The surface this nanobody covered on Escherichia coli putative protein YbeM was a largely hydrophobic patch of strands, bordered by segments from both ends of the chain.

Target sequence: MMTTILTIHVPSTPGRAWNMLVALQAGNIVARYAKLHLYDAFAIQESRRVDAGNEIAPLLEVEGMKVGLMTCYDLRFPELALAQALQGAEILVLPAAWVRGPLKEHHWSTLLAARALDTTCYMVAAGECGNKNIGQSRIIDPFGVTIAAASEMPALIMAEVTPERVRQVRAQLPVLNNRRFAPPQLL

Starting nanobody: QVQLQESGGGLVQAGGSLRLSCTTSGFTSSYYVYSWFRQAPGEEREFVGAISWNGGSTDYADSVEGRFTISRDNAKNTFYLQMNSLKTEDTAVYYCARVAAIRIGGVIIYRNAVWGQGTQVTVSS

The two are predicted to dock like this:
């Protein structure tokens, strides 16, 4: 079964919208996530026209694996990835239009690996390509290893994911069990 | 219950061609991805290639790119692996699998959820 994940803008109030991640199966919406962390940085202010989401989306289950939903700027906030991992996520998905700029590709690479490692999840990042966006889609395993990657150019990348790999890594690196802080709470 | 059955394996000389078939029983959907894997003795299974049920996307391992082609016949619930320019390194048991997949733009992740029994391909020099 193919699950398709994309982002759209959905009207909220006049002149405003949510930045909405949707998951589709058989032409039906099976999950929605309104982006929690709006991109208000580097002289950009997404919040001028976009409303922030107000909940962490329930995990999406696909063939016995639990999928956490994230969008672009959310990558910079470890609490969302962690909260979803504590709810049982094994895979984190991240569609993103990651903007070009000084060191932004380094931030992308560093944060993707860090999120995979600190949650022991697969990190699956789809980066838009183009004049304003860096591309560089990646699939990173629960041990922080990049198992597929694209350049700044459009490309198809593909990798197998397994719950067995997640379990193997978590047996060696049980960071979710060794925590000393309470689970993150959404404000 | 979904079942996969491979056929068409056998002995072939290097440089030759062979066509494998994978017949599926059960639910048809444009949302399933089907794949071929192979396993040589003493090695782990390696990805060969994949095709969406609707035939809109294919992908191949570098080692077979340009030599192998995956196609499908939805009316027969069958997909094929056409293997050309065979090398002795292609000797393996070939498996088909039904794949659950997630697509985000140009990124596909998948899980091999159902496996066939395998068919032996032997390439002699």
């Amino acid at each position: 079964m193919m699950t398709t994940i994309l982002t759209i803008h959905v009207p909220s109030t006049p002149g405003r919208a949510w930045n909405m991640l949707v998951a589709l199966q058989a032409g039906n919406i099976v999950a929605r996530y309104a982006k929690l962390h709006l991109y208000d940085a580097f002289a950009i202010q997404e919040s001028r026209r976009v409303d922030a989401g107000n909940e962490i989306a329930p995990l999406l289950e696909v063939e016995g694996m639990k999928v956490g939903l994230m969008t672009c700027y959310d990558l910079r906030f470890p609490e969302l990835a962690l909260a979803q991992a504590l709810q049982g996520a094994e895979i984190l998905v991240l569609p993103a239009a990651w903007v070009r700029g000084p060191l932004k590709e380094h931030h992308w690479s560093t944060l993707l690996a860090a999120r995979a490692l600190d949650t022991t999840c697969y990190m699956v990042a789809a980066g838009e390509c183009g004049n304003k966006n860096i591309g560089q889609s990646r699939i990173i395993d629960p041990f922080g290893v990049t198992i597929a990657a694209a350049s700044e150019m459009p490309a198809l990348i593909m990798a197998e994911v397994t719950p067995e790999r997640v379990r193997q890594v978590r047996a060696q690196l049980p960071v979710l069990n060794n925590r000393r802080f309470a689970p993150p709470q959404l404000l | 219950q979904v079942q996969l059955q491979e056929s068409g394996g056998g002995l072939v000389q290097a440089g030759g061609s062979l066509r494998l078939s994978c017949t599926t029983s059960g639910f048809t959907s444009s949302y399933y991805v089907y794949s071929w894997f192979r396993q040589a003795p003493g090695e782990e299974r390696e990805f060969v290639g994949a095709i969406s049920w609707n035939g809109g996307s294919t992908d191949y391992a570098d080692s077979v790119e340009g030599r192998f082609t995956i196609s499908r016949d939805n009316a027969k619930n069958t997909f094929y692996l056409q293997m050309n320019s065979l090398k002795t390194e292609d000797t393996a048991v070939y498996y088909c699998a039904r794949v659950a997949a997630i697509r985000i733009g140009g990124v596909i992740i998948y899980r091999n959820a159902v496996w066939g029994q395998g068919t032996q391909v032997t390439v002699s020099s």

All structures and binding outcomes here were computed, not measured. Numbering is sequential along each chain, with no antibody scheme.

The binder's CDR3 made most of the starting contacts. Its residues 101 and 103 paired backbones with the target's N-terminal strand, while 106, 108 and 110 paired with target residues 157 to 161. Each mutant was compared with the parent, meaning the best design so far.

## Position 103

When R to F at position 103 was introduced, the predicted complex was far weaker. Arginine had rested against target M2 and made backbone hydrogen bonds to T3 and I5. The mutant could not be placed reliably, so perhaps a rigid ring suited this strand edge poorly.

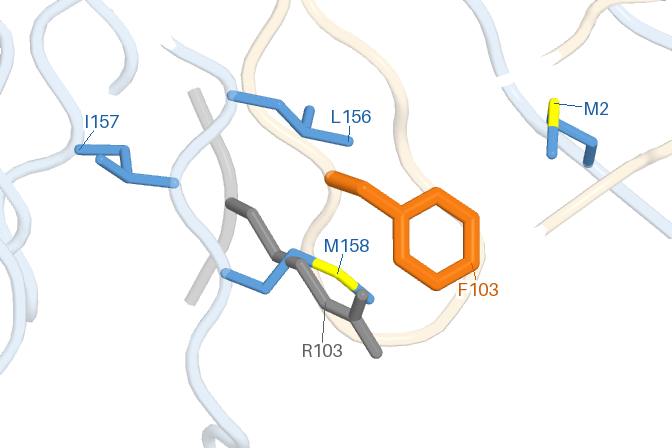
R to F at position 103 near target M2 and M158, parent overlaid on the new pose, with the old side chain gray, the new orange and target residues blue. Here and below, any dashes link polar atoms that lie close in one sampled model; only those that persist from model to model count as bonds in the text.

## Position 106

With G to V at position 106 in place, predicted binding stayed level. Valine kept the backbone bond to target I157 and added contact with A155 and L156, while binder N112 lost its hydrogen bond to target E160. The edit was not kept.

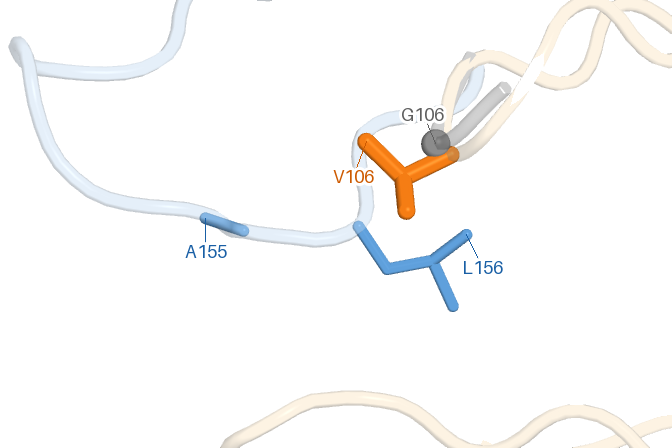
G to V at position 106, with target A155 and L156.

## Position 31

This mutant carried Y to L at position 31, and modelled binding was essentially unaffected. The backbone bond moved from target M1 to M2, and leucine touched A26, apparently an even trade. The parent stayed.

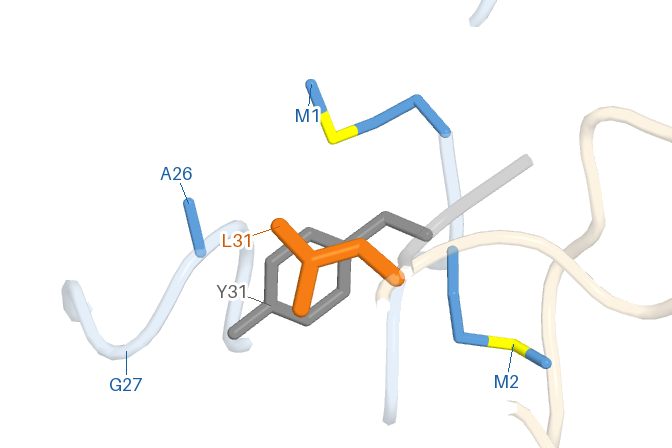
Y to L at position 31, with target M1, M2 and A26.

## Position 111

Introduced into this binder, R to N at position 111 was a major predicted setback. Arginine had hydrogen-bonded to the backbone of target E63 and lain against M65 and P163. Asparagine was probably too short to do both, and no dependable binding arrangement emerged.

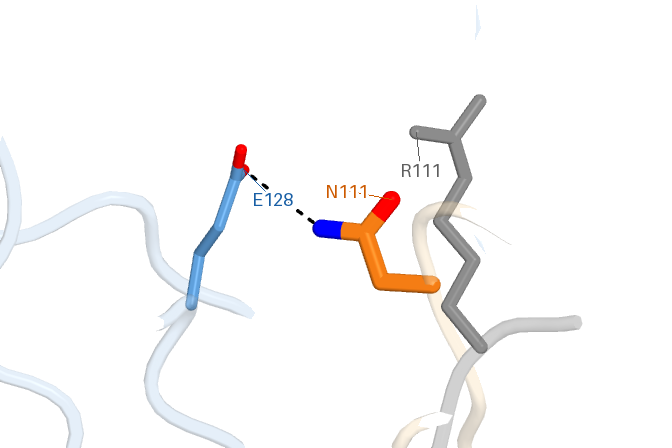
R to N at position 111, with target E128 and the parent overlaid on the new pose.

## Positions 30 and 31

After S to D at position 30 and Y to K at position 31, the binder was predicted to bind tighter. Lysine made backbone bonds to both target M1 and M2, where tyrosine had bonded only to M1. Position 30 had no consistent contact before or after. Neither edit was isolated, so the credit went to the pair, and both entered the parent.

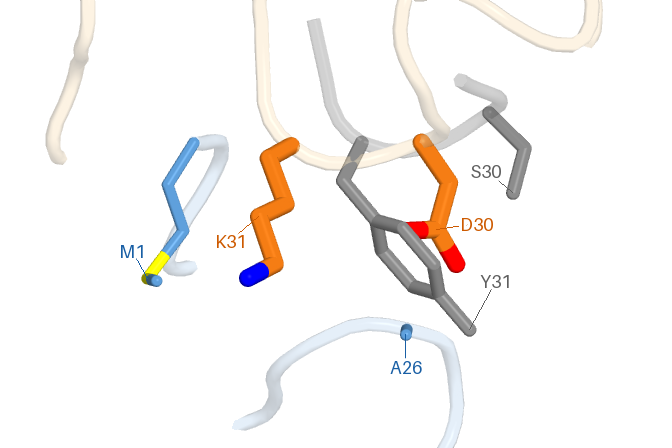
S to D at position 30 and Y to K at position 31, with target M1 and A26 and the earlier binder overlaid.

## Positions 31 and 32

The mutant with K to Y at position 31 and Y to L at position 32 bound worse in the prediction. Tyrosine 31 touched target A26 and G27 but lost the backbone bond to M1, while either residue at 32 only grazed M1. The lost bond may have mattered, though the edits could not be separated.

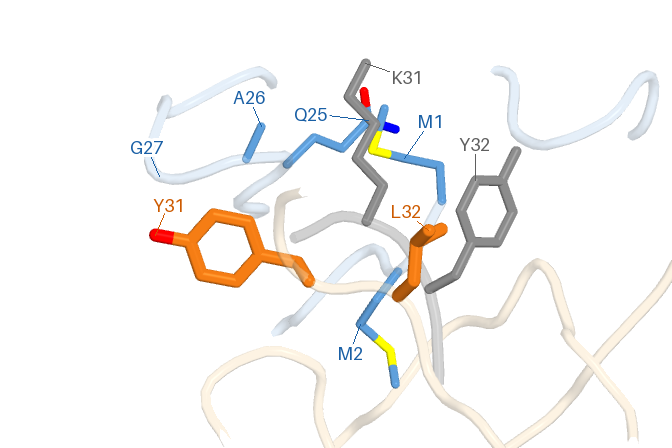
K to Y at position 31 and Y to L at position 32, with target M1, A26 and G27 and the parent overlaid.

## Position 107, isoleucine

When V to I at position 107 was introduced, the modelled complex was much weaker. Valine had nestled among target A126, I139 and I157, whereas the mutant had no trustworthy placement. Such sensitivity to one extra carbon suggested a snug pocket.

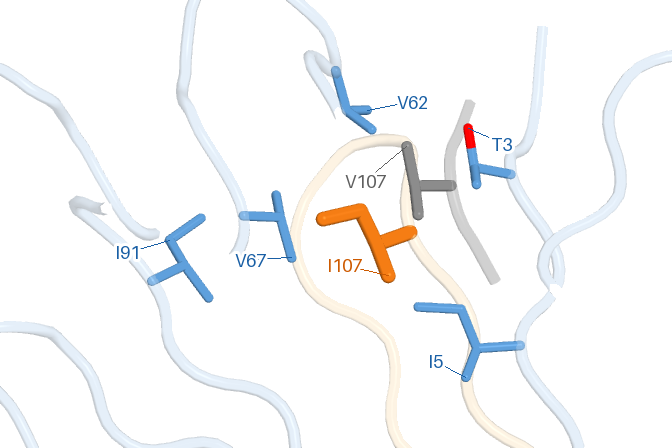
V to I at position 107, with target I5, V62 and I91 and the parent overlaid on the new pose.

## Position 33

With V to L at position 33 in place, predicted binding rose. Both side chains touched target M2, so the contacts did not explain the gain, although the longer leucine may have fitted the methionine better. This mutant became the parent.

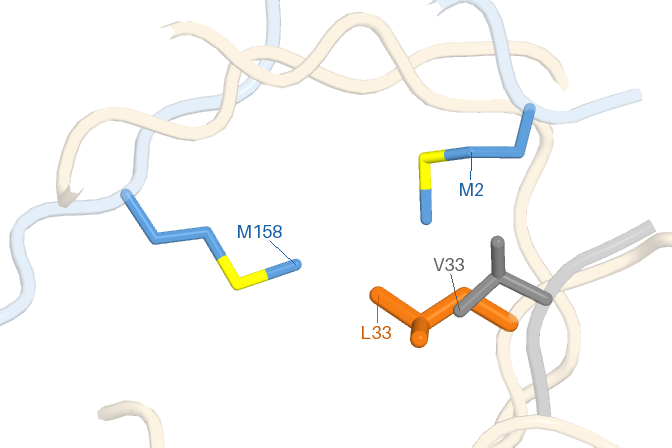
V to L at position 33, with target M2 and M158.

## Position 109

Here the edit was I to F at position 109, which left computed binding about the same. The ring kept contact with target I91, V124 and V161 and exchanged I139 for V93. This hydrophobic site seemed to accept extra bulk without rewarding it, and isoleucine stayed.

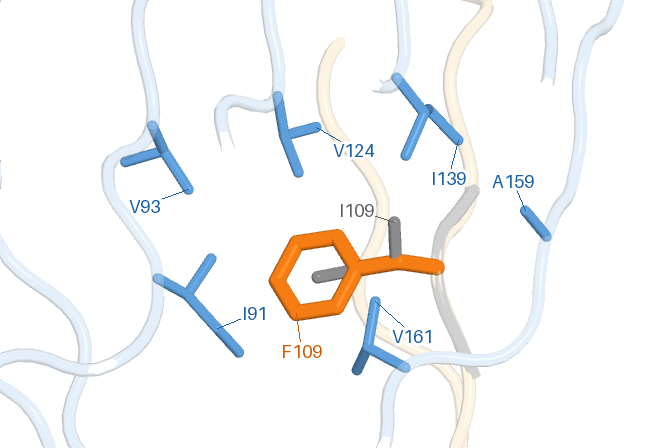
I to F at position 109, with target I91, V93, V124 and V161.

## Position 107, phenylalanine

Introduced into the parent, V to F at position 107 was a severe setback for predicted binding. No convincing arrangement replaced valine's fit against target A126, I139 and I157. As with isoleucine, crowding was the likely cause.

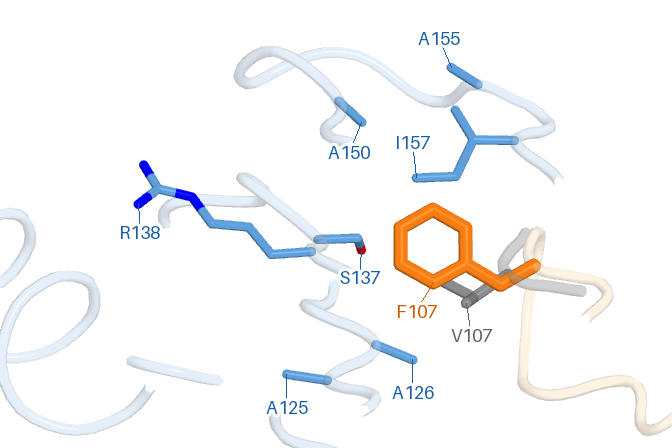
V to F at position 107, with target A126, S137 and I157.

## Position 100

After A to I at position 100, the binder was expected to bind as before. Isoleucine reached target M65 as well as E63, but neighbouring binder A101 lost its backbone bond to target M1. The changes may have cancelled out, and alanine was retained.

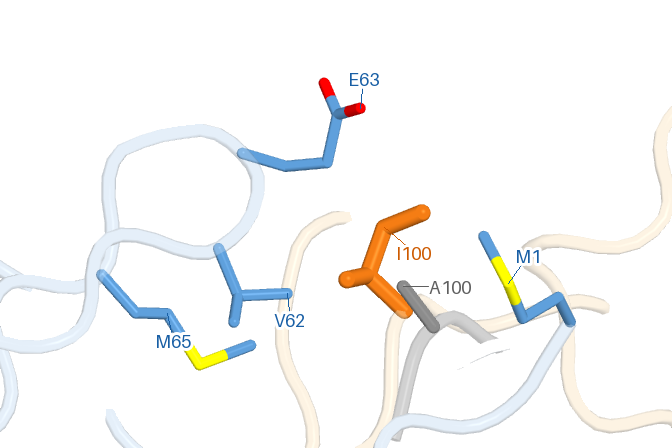
A to I at position 100, with target E63 and M65.

## Position 113

The mutant with A to P at position 113 was predicted to bind better. Alanine had no consistent contact in the parent, whereas proline lay against target E160. Binder Y32 and R111 also gained contact with target M1 and V161, respectively. Proline restricts the backbone and may have steadied the end of CDR3. The edit was carried forward.

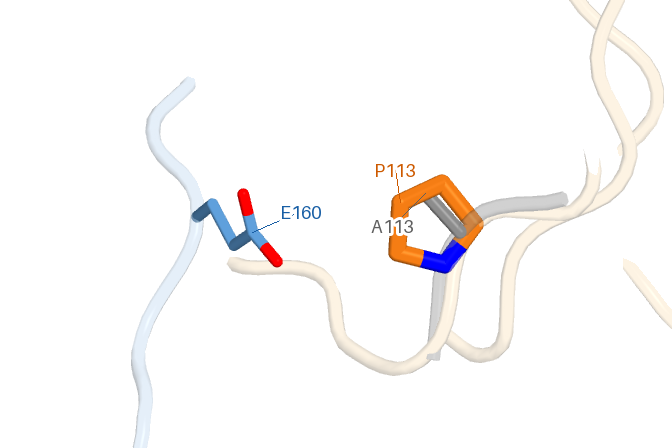
A to P at position 113, with target E160.

## Positions 31 and 111

When K to Y at position 31 and R to A at position 111 were introduced, the computed complex was far weaker. Alanine lost the hydrogen bond to target E63 and only brushed the surface arginine had covered. Position 31 shifted its backbone bond from target M2 to M1 and left A26. The earlier asparagine result pointed toward position 111, but either edit could have contributed.

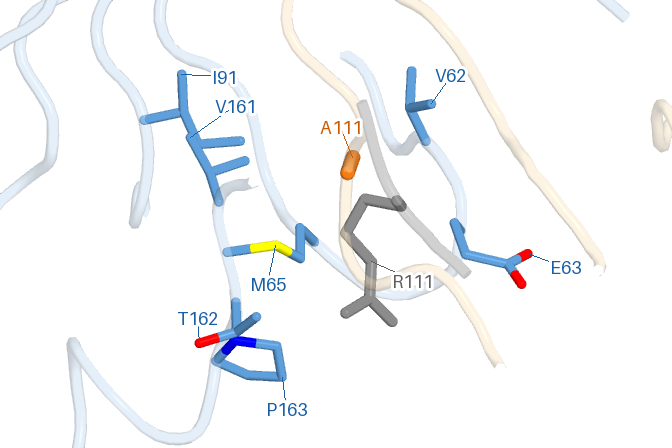
R to A at position 111, with target E63, M65, V161 and P163.

## Positions 103 and 110

With R to W at position 103 and Y to L at position 110 in place, predicted binding fell sharply. Tryptophan preserved the contacts with target M2, T3 and I5. Leucine kept the backbone pairing but lost tyrosine's contact with target M158. These modest changes did not explain so large a drop or single out either edit.

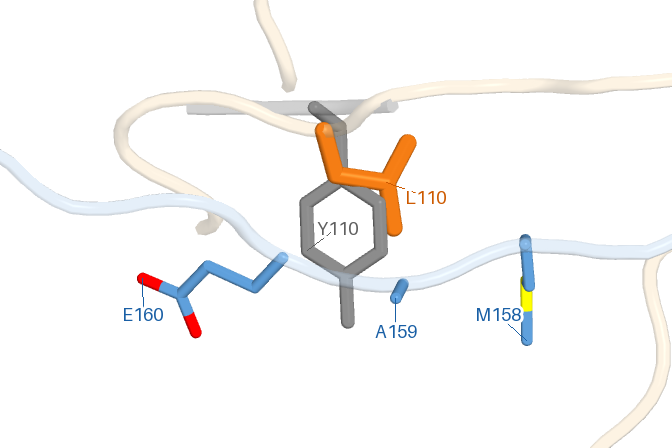
Y to L at position 110, with target M158, A159 and E160.

## Position 110

Here Y to V at position 110 was examined alone, and modelled binding was greatly diminished. Valine still paired with the backbone of target A159 and V161 and touched M158 and E160, but no longer packed against A159. The broad tyrosine ring probably covered this strand better than a small aliphatic group could.

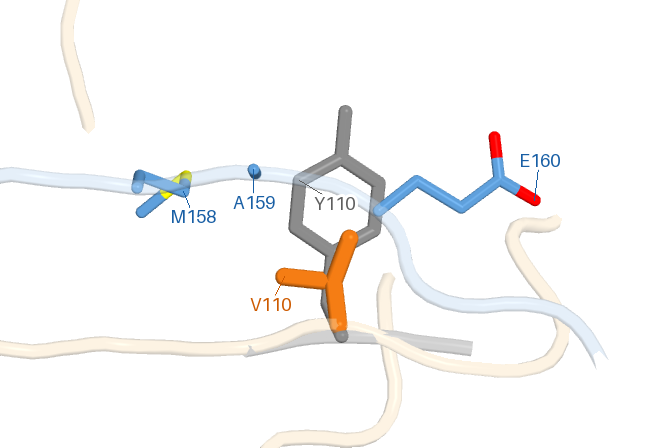
Y to V at position 110, with target M158, A159 and E160.

## Position 32

Introduced into the parent, Y to F at position 32 was neutral for predicted binding. Tyrosine had rested on target M1, while phenylalanine only skimmed M1 and E63. The hydroxyl seemed to matter little, and the parent stayed.

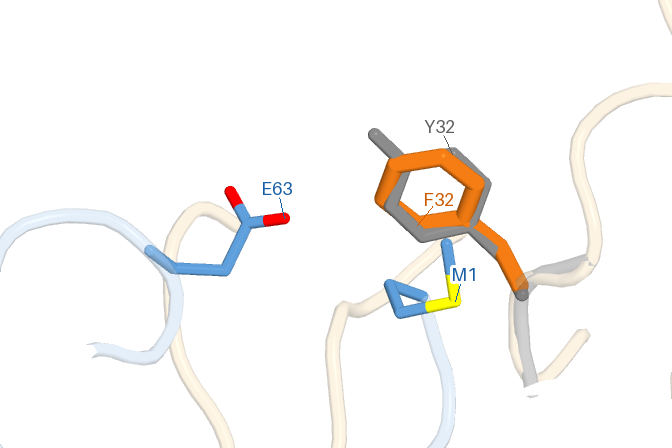
Y to F at position 32, with target M1 and E63.

## The resulting design and the target's preferences

The best design carried S to D at position 30, Y to K at position 31, V to L at position 33 and A to P at position 113. It was predicted to bind far better than the start, with a confidently modelled interface.

Final sequence: QVQLQESGGGLVQAGGSLRLSCTTSGFTSDKYLYSWFRQAPGEEREFVGAISWNGGSTDYADSVEGRFTISRDNAKNTFYLQMNSLKTEDTAVYYCARVAAIRIGGVIIYRNPVWGQGTQVTVSS

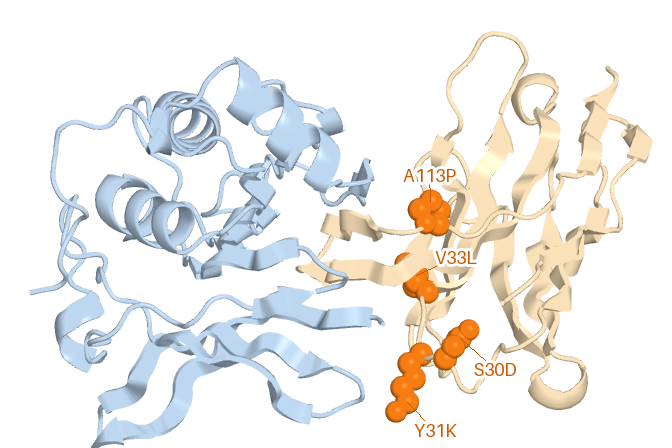
The whole final complex, with the target pale blue, the binder pale orange and side chains that differ from the start as orange spheres.

The predictions favored a CDR3 that paired with both target strand edges and filled the hydrophobic surface between them with binder I102, I104, V107 and I109. They preferred a small valine at 107, a broad tyrosine at 110 and long arginines at 103 and 111. Gains came around this core, from binder D30 with K31, leucine at 33 and proline at 113. Extra bulk at 100, 106 or 109 was tolerated without benefit. The edits to avoid, by these predictions, were enlarging 107, shortening 111, shrinking 110 to an aliphatic residue and putting phenylalanine, or possibly any aromatic, at 103.